# Substitutions in a nanobody against a putative Se/S carrier domain

A histidine on one of the target's helices stood out at this site, with four side chains of the starting nanobody gathered around it. The target was a putative Se/S carrier protein-like domain-containing protein from Oscillospiraceae. All structures and effects on binding described here were predicted by computer, and none was measured in a laboratory.

Target sequence: MDHYLIIARSVTYAQRMQRTLARAGVRCQIFRAPRDLTELGCAYAVRVAVSDLTDALTALHRESLDPVQIFLYQRGLYREVGR

Starting nanobody: EVQLVESGGGVVQPGGSLRLSCAASGFTFSDYNLYWYRQAAGIERELIASIYYLNFTLYVDSVKGRFTISRDNSENTMYLQMNSLRAEDTGLYYCTAKRRYEFARRGSEDVEYWGQGTLVTVSS

Folding the sequences together gives this model.
């Protein structure tokens, strides 16, 4: 199923993201990003549905939980958003 | 140090257009996510548009289809093209910037830089 990964700078940030998104009514799941996906190497993310990205990023920005990177999953592949 | 200066505000009739600019100095645009906020009198500032470092853009529903955010990395400038302006678009418009990769830099992670604002008045 298509989704976005919103990369957090640490596991602590991913946990804060999850709580923030839950309060905003956005379903999400904490996810350990595939190692080769991010420049961070060992990163955690929150996974959100495609339709929720705007609400998710808006809520996260209000709480100063801005993402490191954002990836779209389609057809078995991750692509960094905007590439 | 990041500095931001907005320009392009003014008085315009409903249905008109304005283009706001946000000029940045002291930094490389590619390291930042950029945002436009607006504030009507007596109301909290609201985020209206975002542009991420790879030119991914988001808009709130009230401006979607009418406003276009963009940036020109060679000029260190972000723009907001505002079309089909309405009276409710009247307000002070701020550009803001926040660094993408703050986890490795102590003391600067979570800082959001703000311009002084440019006034847009839509009057019939």
């Amino acid at each position: 199923m298509d989704h976005y990964l919103i990369i957090a700078r640490s596991v602590t940030y991913a946990q804060r993201m999850q709580r923030t998104l839950a309060r905003a009514g956005v379903r999400c799941q904490i996810f350990r990003a595939p190692r080769d996906l991010t420049e961070l190497g060992c990163a955690y993310a929150v996974r959100v549905a495609v339709s929720d990205l705007t609400d998710a990023l808006t809520a996260l920005h209000r709480e100063s939980l801005d993402p490191v990177q954002i990836f779209l999953y389609q057809r078995g592949l991750y692509r960094e958003v905007g590439r | 140090e990041v500095q931001l200066v907005e320009s392009g505000g003014g008085v315009v009739q409903p249905g008109g257009s304005l283009r706001l600019s946000c000029a940045a100095s002291g930094f490389t645009f590619s390291d930042y996510n950029l945002y436009w906020y607006r504030q009507a009198a007596g109301i909290e500032r609201e985020l209206i548009a975002s542009i991420y470092y790879l030119n991914f853009t988001l808009y709130v529903d009230s401006v979607k289809g009418r406003f276009t955010i963009s940036r020109d990395n060679s000029e260190n400038t972000m723009y907001l093209q505002m079309n089909s302006l309405r009276a409710e678009d009247t307000g002070l418009y701020y550009c803001t910037a926040k660094r993408r990769y703050e986890f490795a830099r102590r003391g600067s992670e979570d800082v959001e830089y703000w311009g002084q604002g440019t006034l847009v008045t839509v009057s019939s």

Residues are numbered sequentially along each chain, without an antibody numbering scheme. The histidine, target His61, met binder Tyr35 in CDR1, Tyr37 and Leu47 in the framework, and Glu112 in CDR3. The binder's CDR2 loop reached the same helix and the target's C-terminal residues, while CDR3 formed salt bridges to target Arg9 and Asp66. Each mutant was made from, and compared with, the parent sequence, meaning the best design up to that point.

1. Tyr35→Ser + Tyr59→Phe made the modelled interaction far weaker. Binder Tyr35 had rested against target His61 and hydrogen-bonded to Asp66, whereas Tyr59 in CDR2 only grazed target Thr54. The mutant could not be placed reliably on the target. Serine is too short to stand in for an aromatic ring, which made position 35 the likelier cause, although the substitutions were not separated.

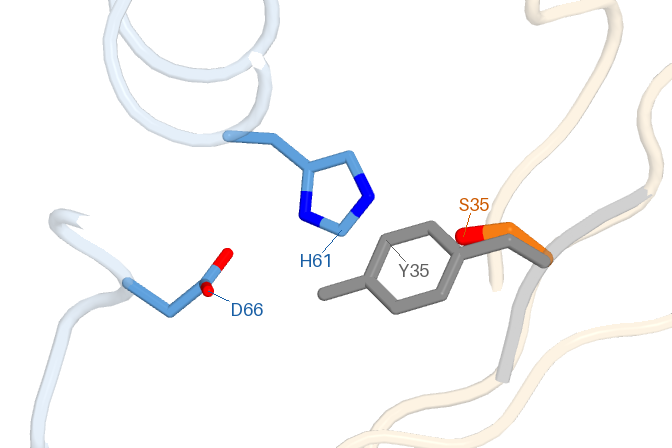
Tyr35→Ser laid onto the parent pose near target His61 and Asp66, with the old side chain gray, the new one orange and target residues blue. The close-ups each come from a single predicted structure, whose polar contacts are dashed; the text counts only contacts that most of the models share.

2. With Leu54→Asp in CDR2, predicted affinity was much lower. The leucine had lain against target Glu80, Gly82 and Arg83, and no dependable complex emerged with aspartate. A negative charge so near target Glu80 may have been repelled.

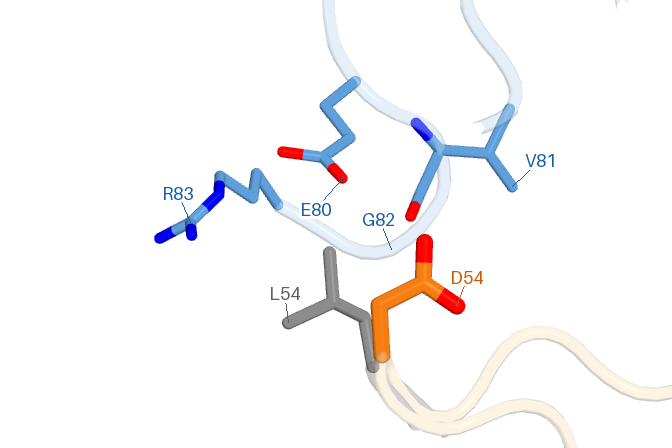
Leu54→Asp laid onto the parent pose, beside target Glu80, Val81, Gly82 and Arg83.

3. Ala104→Gly in CDR3 was predicted to be helpful, and this mutant became the parent sequence. Neither residue touched the target consistently, so direct contacts did not explain the gain. Glycine permits backbone angles that alanine disfavors and may have eased the loop's shape. Elsewhere, binder Tyr53 exchanged its hydrogen bond to target Glu80 for contact with Arg83, and binder Tyr35 lost its hydrogen bond to target Asp66.

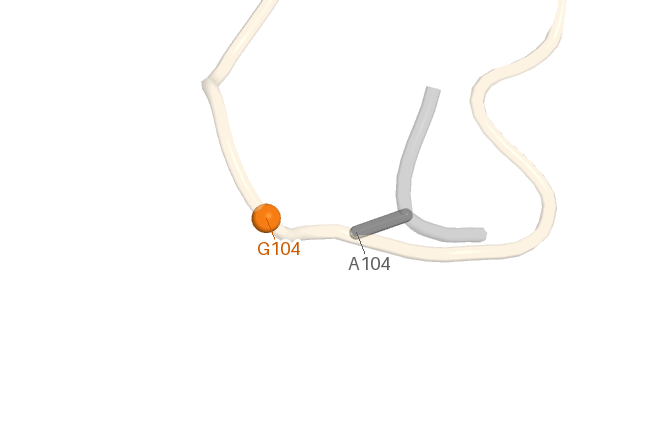
Ala104→Gly, with the old binder laid onto the new pose and no target residue near enough to draw.

4. Lys98→Glu in CDR3 sharply lowered predicted affinity. The lysine had formed a salt bridge with target Asp66. Reversing its charge would set two carboxylates face to face, a plausible reason why the mutant found no convincing position on the target.

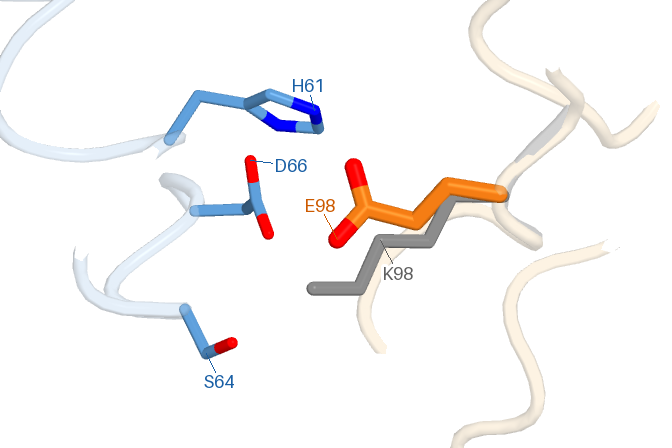
Lys98→Glu laid onto the parent pose, near target His61, Ser64 and Asp66.

5. Phe56→Met in CDR2 strengthened the modelled interaction and was carried forward. Methionine touched the same hydrophobic target residues as phenylalanine, Leu53 and Val81, but its flexible chain may have fitted them better than a rigid ring. Nearby, binder Leu54 gained contact with target Val81, and binder Leu58 with target Thr54. The gain came despite binder Asp110 now lying near the similarly charged target Asp66.

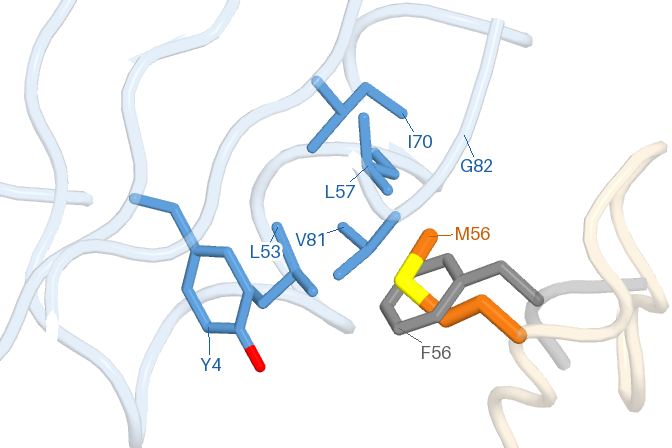
Phe56→Met among target Tyr4, Leu53, Leu57, Ile70, Val81 and Gly82.

6. Tyr101→His in CDR3 was predicted to be very harmful. Tyrosine had leaned on target Val68, and with histidine the binder's placement became uncertain. The smaller, more polar ring perhaps gave up that packing without supplying anything in return.

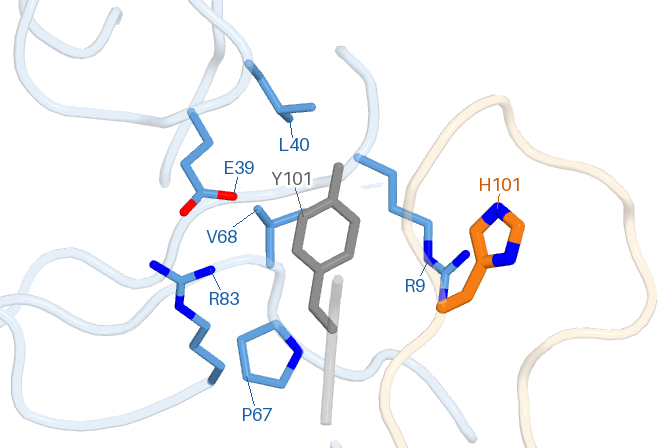
Tyr101→His laid onto the parent pose, with target residues including Arg9, Leu40, Pro67 and Val68.

7. After Tyr59→Pro + Lys98→Gly, the modelled interaction was far weaker. Binder Tyr59 had only brushed target Thr54, but Lys98 had paired with target Asp66, which glycine cannot do. Proline could also have distorted the strand leaving CDR2. No reliable complex was obtained, and either substitution might have been responsible.

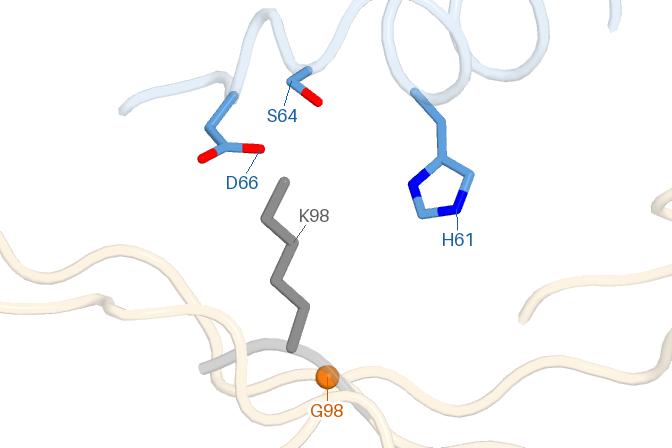
Lys98→Gly near target His61, Ser64 and Asp66.

8. Asn55→Gly + Tyr101→Glu gave higher predicted affinity, and both entered the parent sequence. Where tyrosine had touched target Val68, Glu101 lay against Arg9, Asp66, Pro67 and Val68 and formed a salt bridge with Arg9. Position 55 in CDR2 made no lasting contact before or after, yet its neighbor Leu54 gained a backbone-to-backbone hydrogen bond with target Arg83. The new charge pair and a more accommodating CDR2 turn were both plausible contributors, and neither substitution was tested alone.

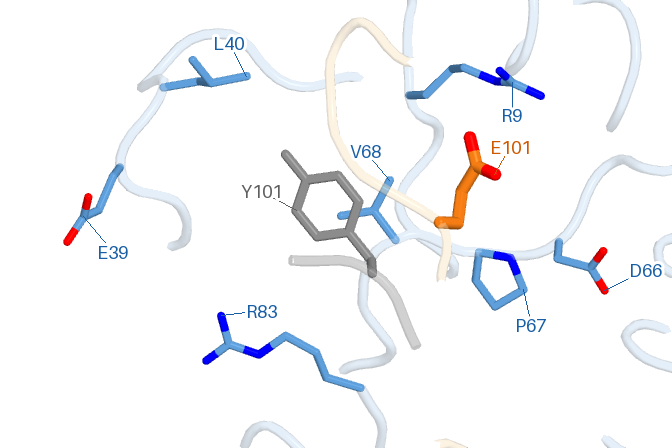
Tyr101→Glu with target residues including Arg9, Asp66, Pro67 and Val68.

9. Asp110→Tyr in CDR3 left predicted affinity much lower. Aspartate had made a salt bridge with target Arg9, whereas tyrosine rested on Asp66 and hydrogen-bonded to the backbone of Pro67. The binder shifted, and its Leu54 lost the backbone bond to target Arg83. The new contacts apparently could not repay the loss of the charge pair and the accompanying displacement.

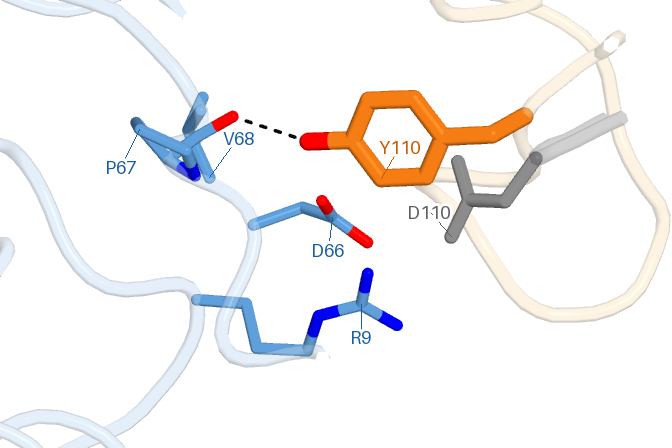
Asp110→Tyr near target Arg9, Asp66, Pro67 and Val68, with the old binder laid onto the new pose.

10. Leu54→Asn was predicted to be harmless but brought no clear gain, so the parent sequence kept leucine. Leucine had touched target Arg83 and bonded to its backbone; asparagine instead touched Gly82 and hydrogen-bonded to the backbone of Val81. This looked like an even trade, suggesting that position 54 did not require a hydrophobic side chain. Because asparagine resembles aspartate in size, it also pointed to charge as the trouble in mutant 2.

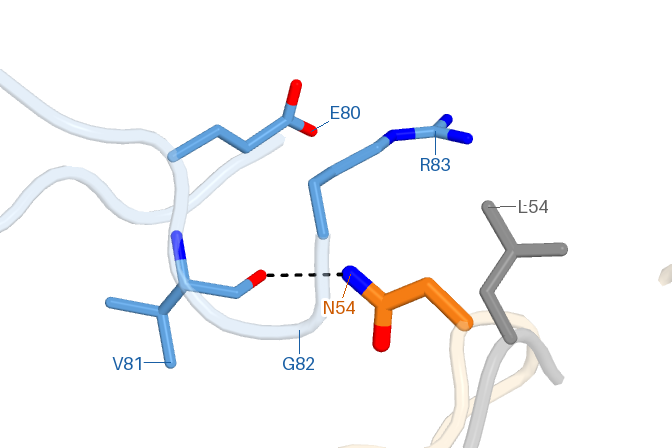
Leu54→Asn beside target Glu80, Val81, Gly82 and Arg83.

11. Tyr53→Leu + Leu54→His greatly weakened the modelled interaction. Both original CDR2 residues had pressed against target Arg83, and the mutant had no well-defined pose. Removing the tyrosine ring from the arginine, or fitting a histidine ring next to it, may have disturbed the hold on the target's last residues. The two effects could not be told apart.

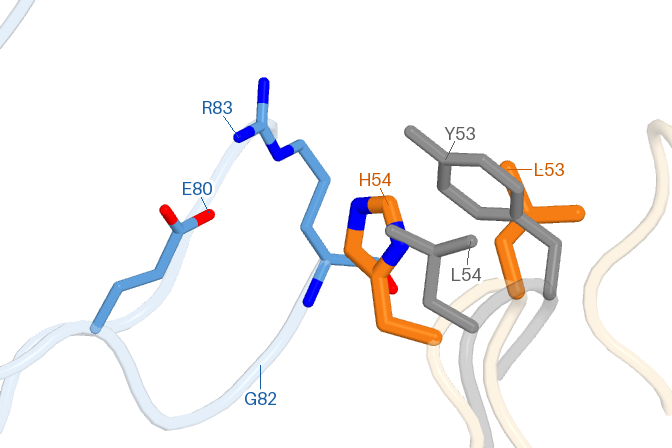
Tyr53→Leu + Leu54→His laid onto the parent pose, near target Glu80, Gly82 and Arg83.

12. For Leu54→Asp + Met56→Thr, predicted affinity fell steeply. Asp54 lost leucine's contacts with target Arg83 and sat close to Glu80, supporting the repulsion inferred earlier. Binder Met56, which by now lay against target Ile70 and Gly82, gave way to a threonine that touched Val81 and hydrogen-bonded to its backbone. Since aspartate alone had been very unfavorable in an earlier parent sequence, threonine's own effect remained unknown.

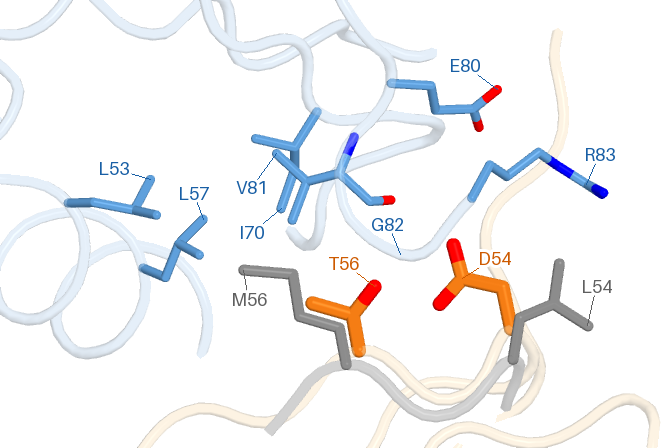
Leu54→Asp + Met56→Thr with target residues including Ile70, Glu80, Val81, Gly82 and Arg83.

13. Lys98→Asp was predicted to be severely harmful. The salt bridge to target Asp66 could no longer form, and no trustworthy arrangement of the two proteins emerged. The shorter acid thus behaved like glutamate, as expected if this spot favored a positive charge.

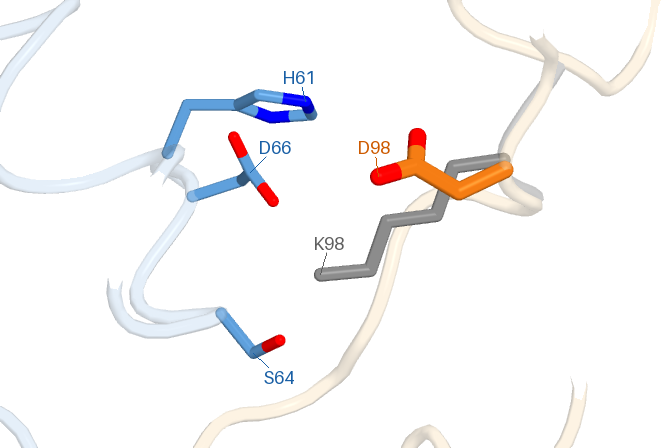
Lys98→Asp laid onto the parent pose, near target His61, Ser64 and Asp66.

14. With Leu58→Gln in CDR2, the modelled interaction got weaker. Leucine had covered Thr54 and Leu57 on the target helix. Glutamine kept both contacts, reached Leu53 and added a hydrogen bond to Thr54, so more contacts did not mean a better design. A polar amide may have been costly to bury among leucines. Farther away, binder Arg105 and Arg106 also lost contacts with target Arg9.

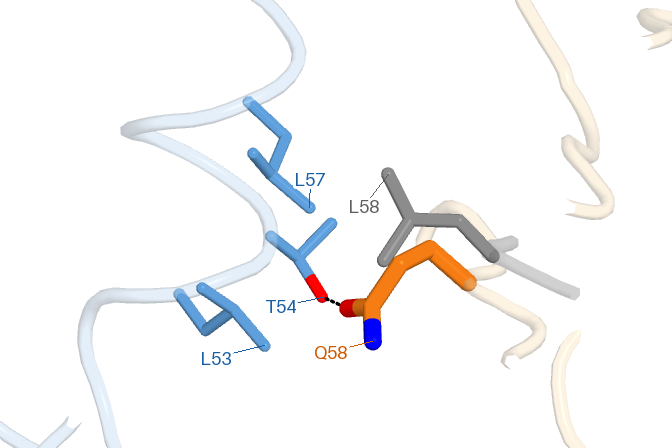
Leu58→Gln against target Leu53, Thr54 and Leu57.

15. Lys98→Tyr resulted in far lower predicted affinity. Tyrosine still touched target Asp66 but could not form lysine's salt bridge, and binder Glu101 and Arg105 no longer packed against target Arg9. Together with the acidic substitutions, this suggested that filling the space and avoiding repulsion were insufficient, and that the positive charge itself mattered.

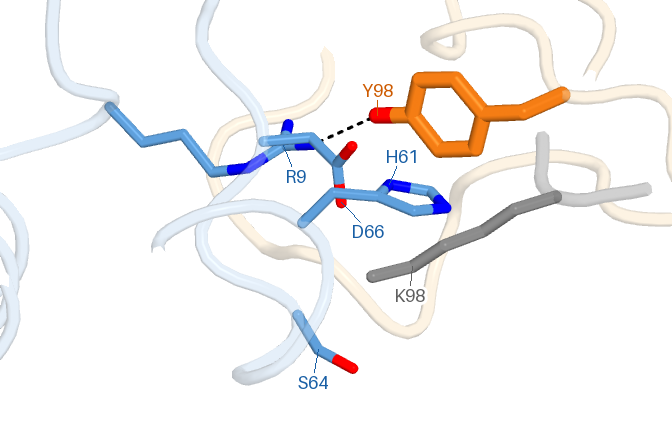
Lys98→Tyr near target Arg9, His61, Ser64 and Asp66.

16. Phe103→Gln in CDR3 made the modelled interaction much weaker. The phenyl ring had nestled among target Ile7, Arg9, Thr38, Leu40, Ala43 and Val68. Glutamine kept only the packing against Ala43 and added a hydrogen bond to the backbone of Arg9. One polar bond was probably poor compensation for leaving a largely hydrophobic pocket underfilled.

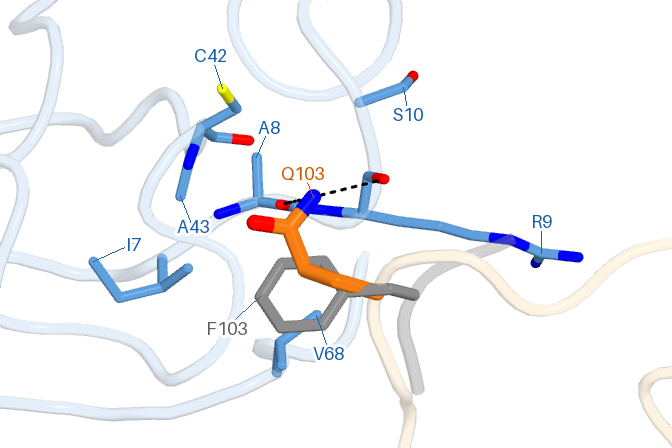
Phe103→Gln with target residues including Ile7, Arg9, Ala43 and Val68.

17. Met56→Pro was predicted to do great harm. Methionine had reached target Ile70 and Gly82, while the proline mutant could not be positioned with any certainty. Proline lacks that reach, restricts the backbone and removes an amide hydrogen, so it may have spoiled both the packing and the shape of CDR2.

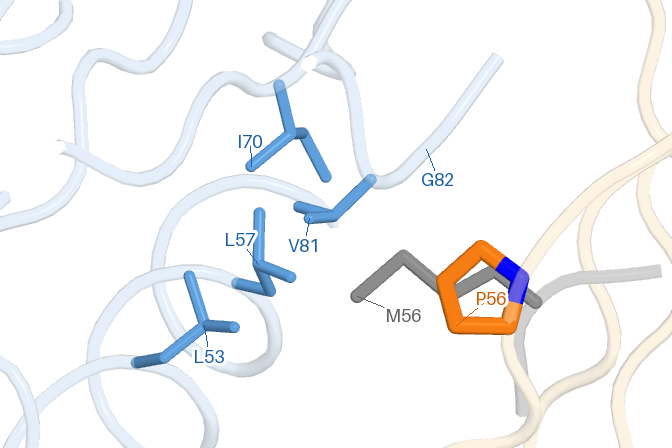
Met56→Pro laid onto the parent pose, among target Leu53, Leu57, Ile70, Val81 and Gly82.

The best design overall was mutant 8, which carried Asn55→Gly + Phe56→Met + Tyr101→Glu + Ala104→Gly relative to the starting nanobody. Its predicted affinity was far higher than at the start, and its interface was modelled with confidence.

Final nanobody: EVQLVESGGGVVQPGGSLRLSCAASGFTFSDYNLYWYRQAAGIERELIASIYYLGMTLYVDSVKGRFTISRDNSENTMYLQMNSLRAEDTGLYYCTAKRREEFGRRGSEDVEYWGQGTLVTVSS

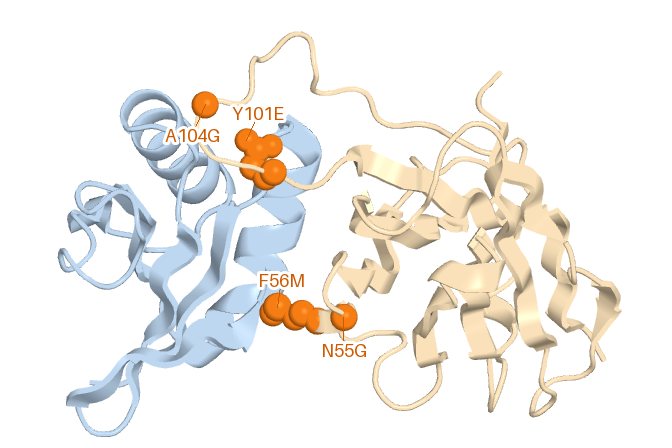
The whole final complex, with the target pale blue, the binder pale orange and the side chains that differ from the start as orange spheres.

Against this target, the predictions favored complementary charges in CDR3: Lys98 facing target Asp66, and Asp110 facing target Arg9. Binder Glu101 added a second salt bridge to that arginine, though its benefit was seen only together with Gly55. They also favored a large hydrophobic ring at binder position 103, in the pocket lined by target Ile7, Leu40, Ala43 and Val68, with glycine next to it at 104.

In CDR2, the predictions favored a flexible hydrophobic methionine at 56, leucine at 58 against the target helix, and uncharged leucine or asparagine at 54, beside the tyrosines at 52 and 53 that met target Arg83. Binder Tyr35, Tyr37, Leu47 and Glu112 still surrounded target His61, although none was varied alone. The choices to avoid were an acid at 54, loss of the charge at 98 or 110, histidine at 101, proline at 56, and glutamine in place of the hydrophobic side chains at 58 and 103, even where it offered a new hydrogen bond.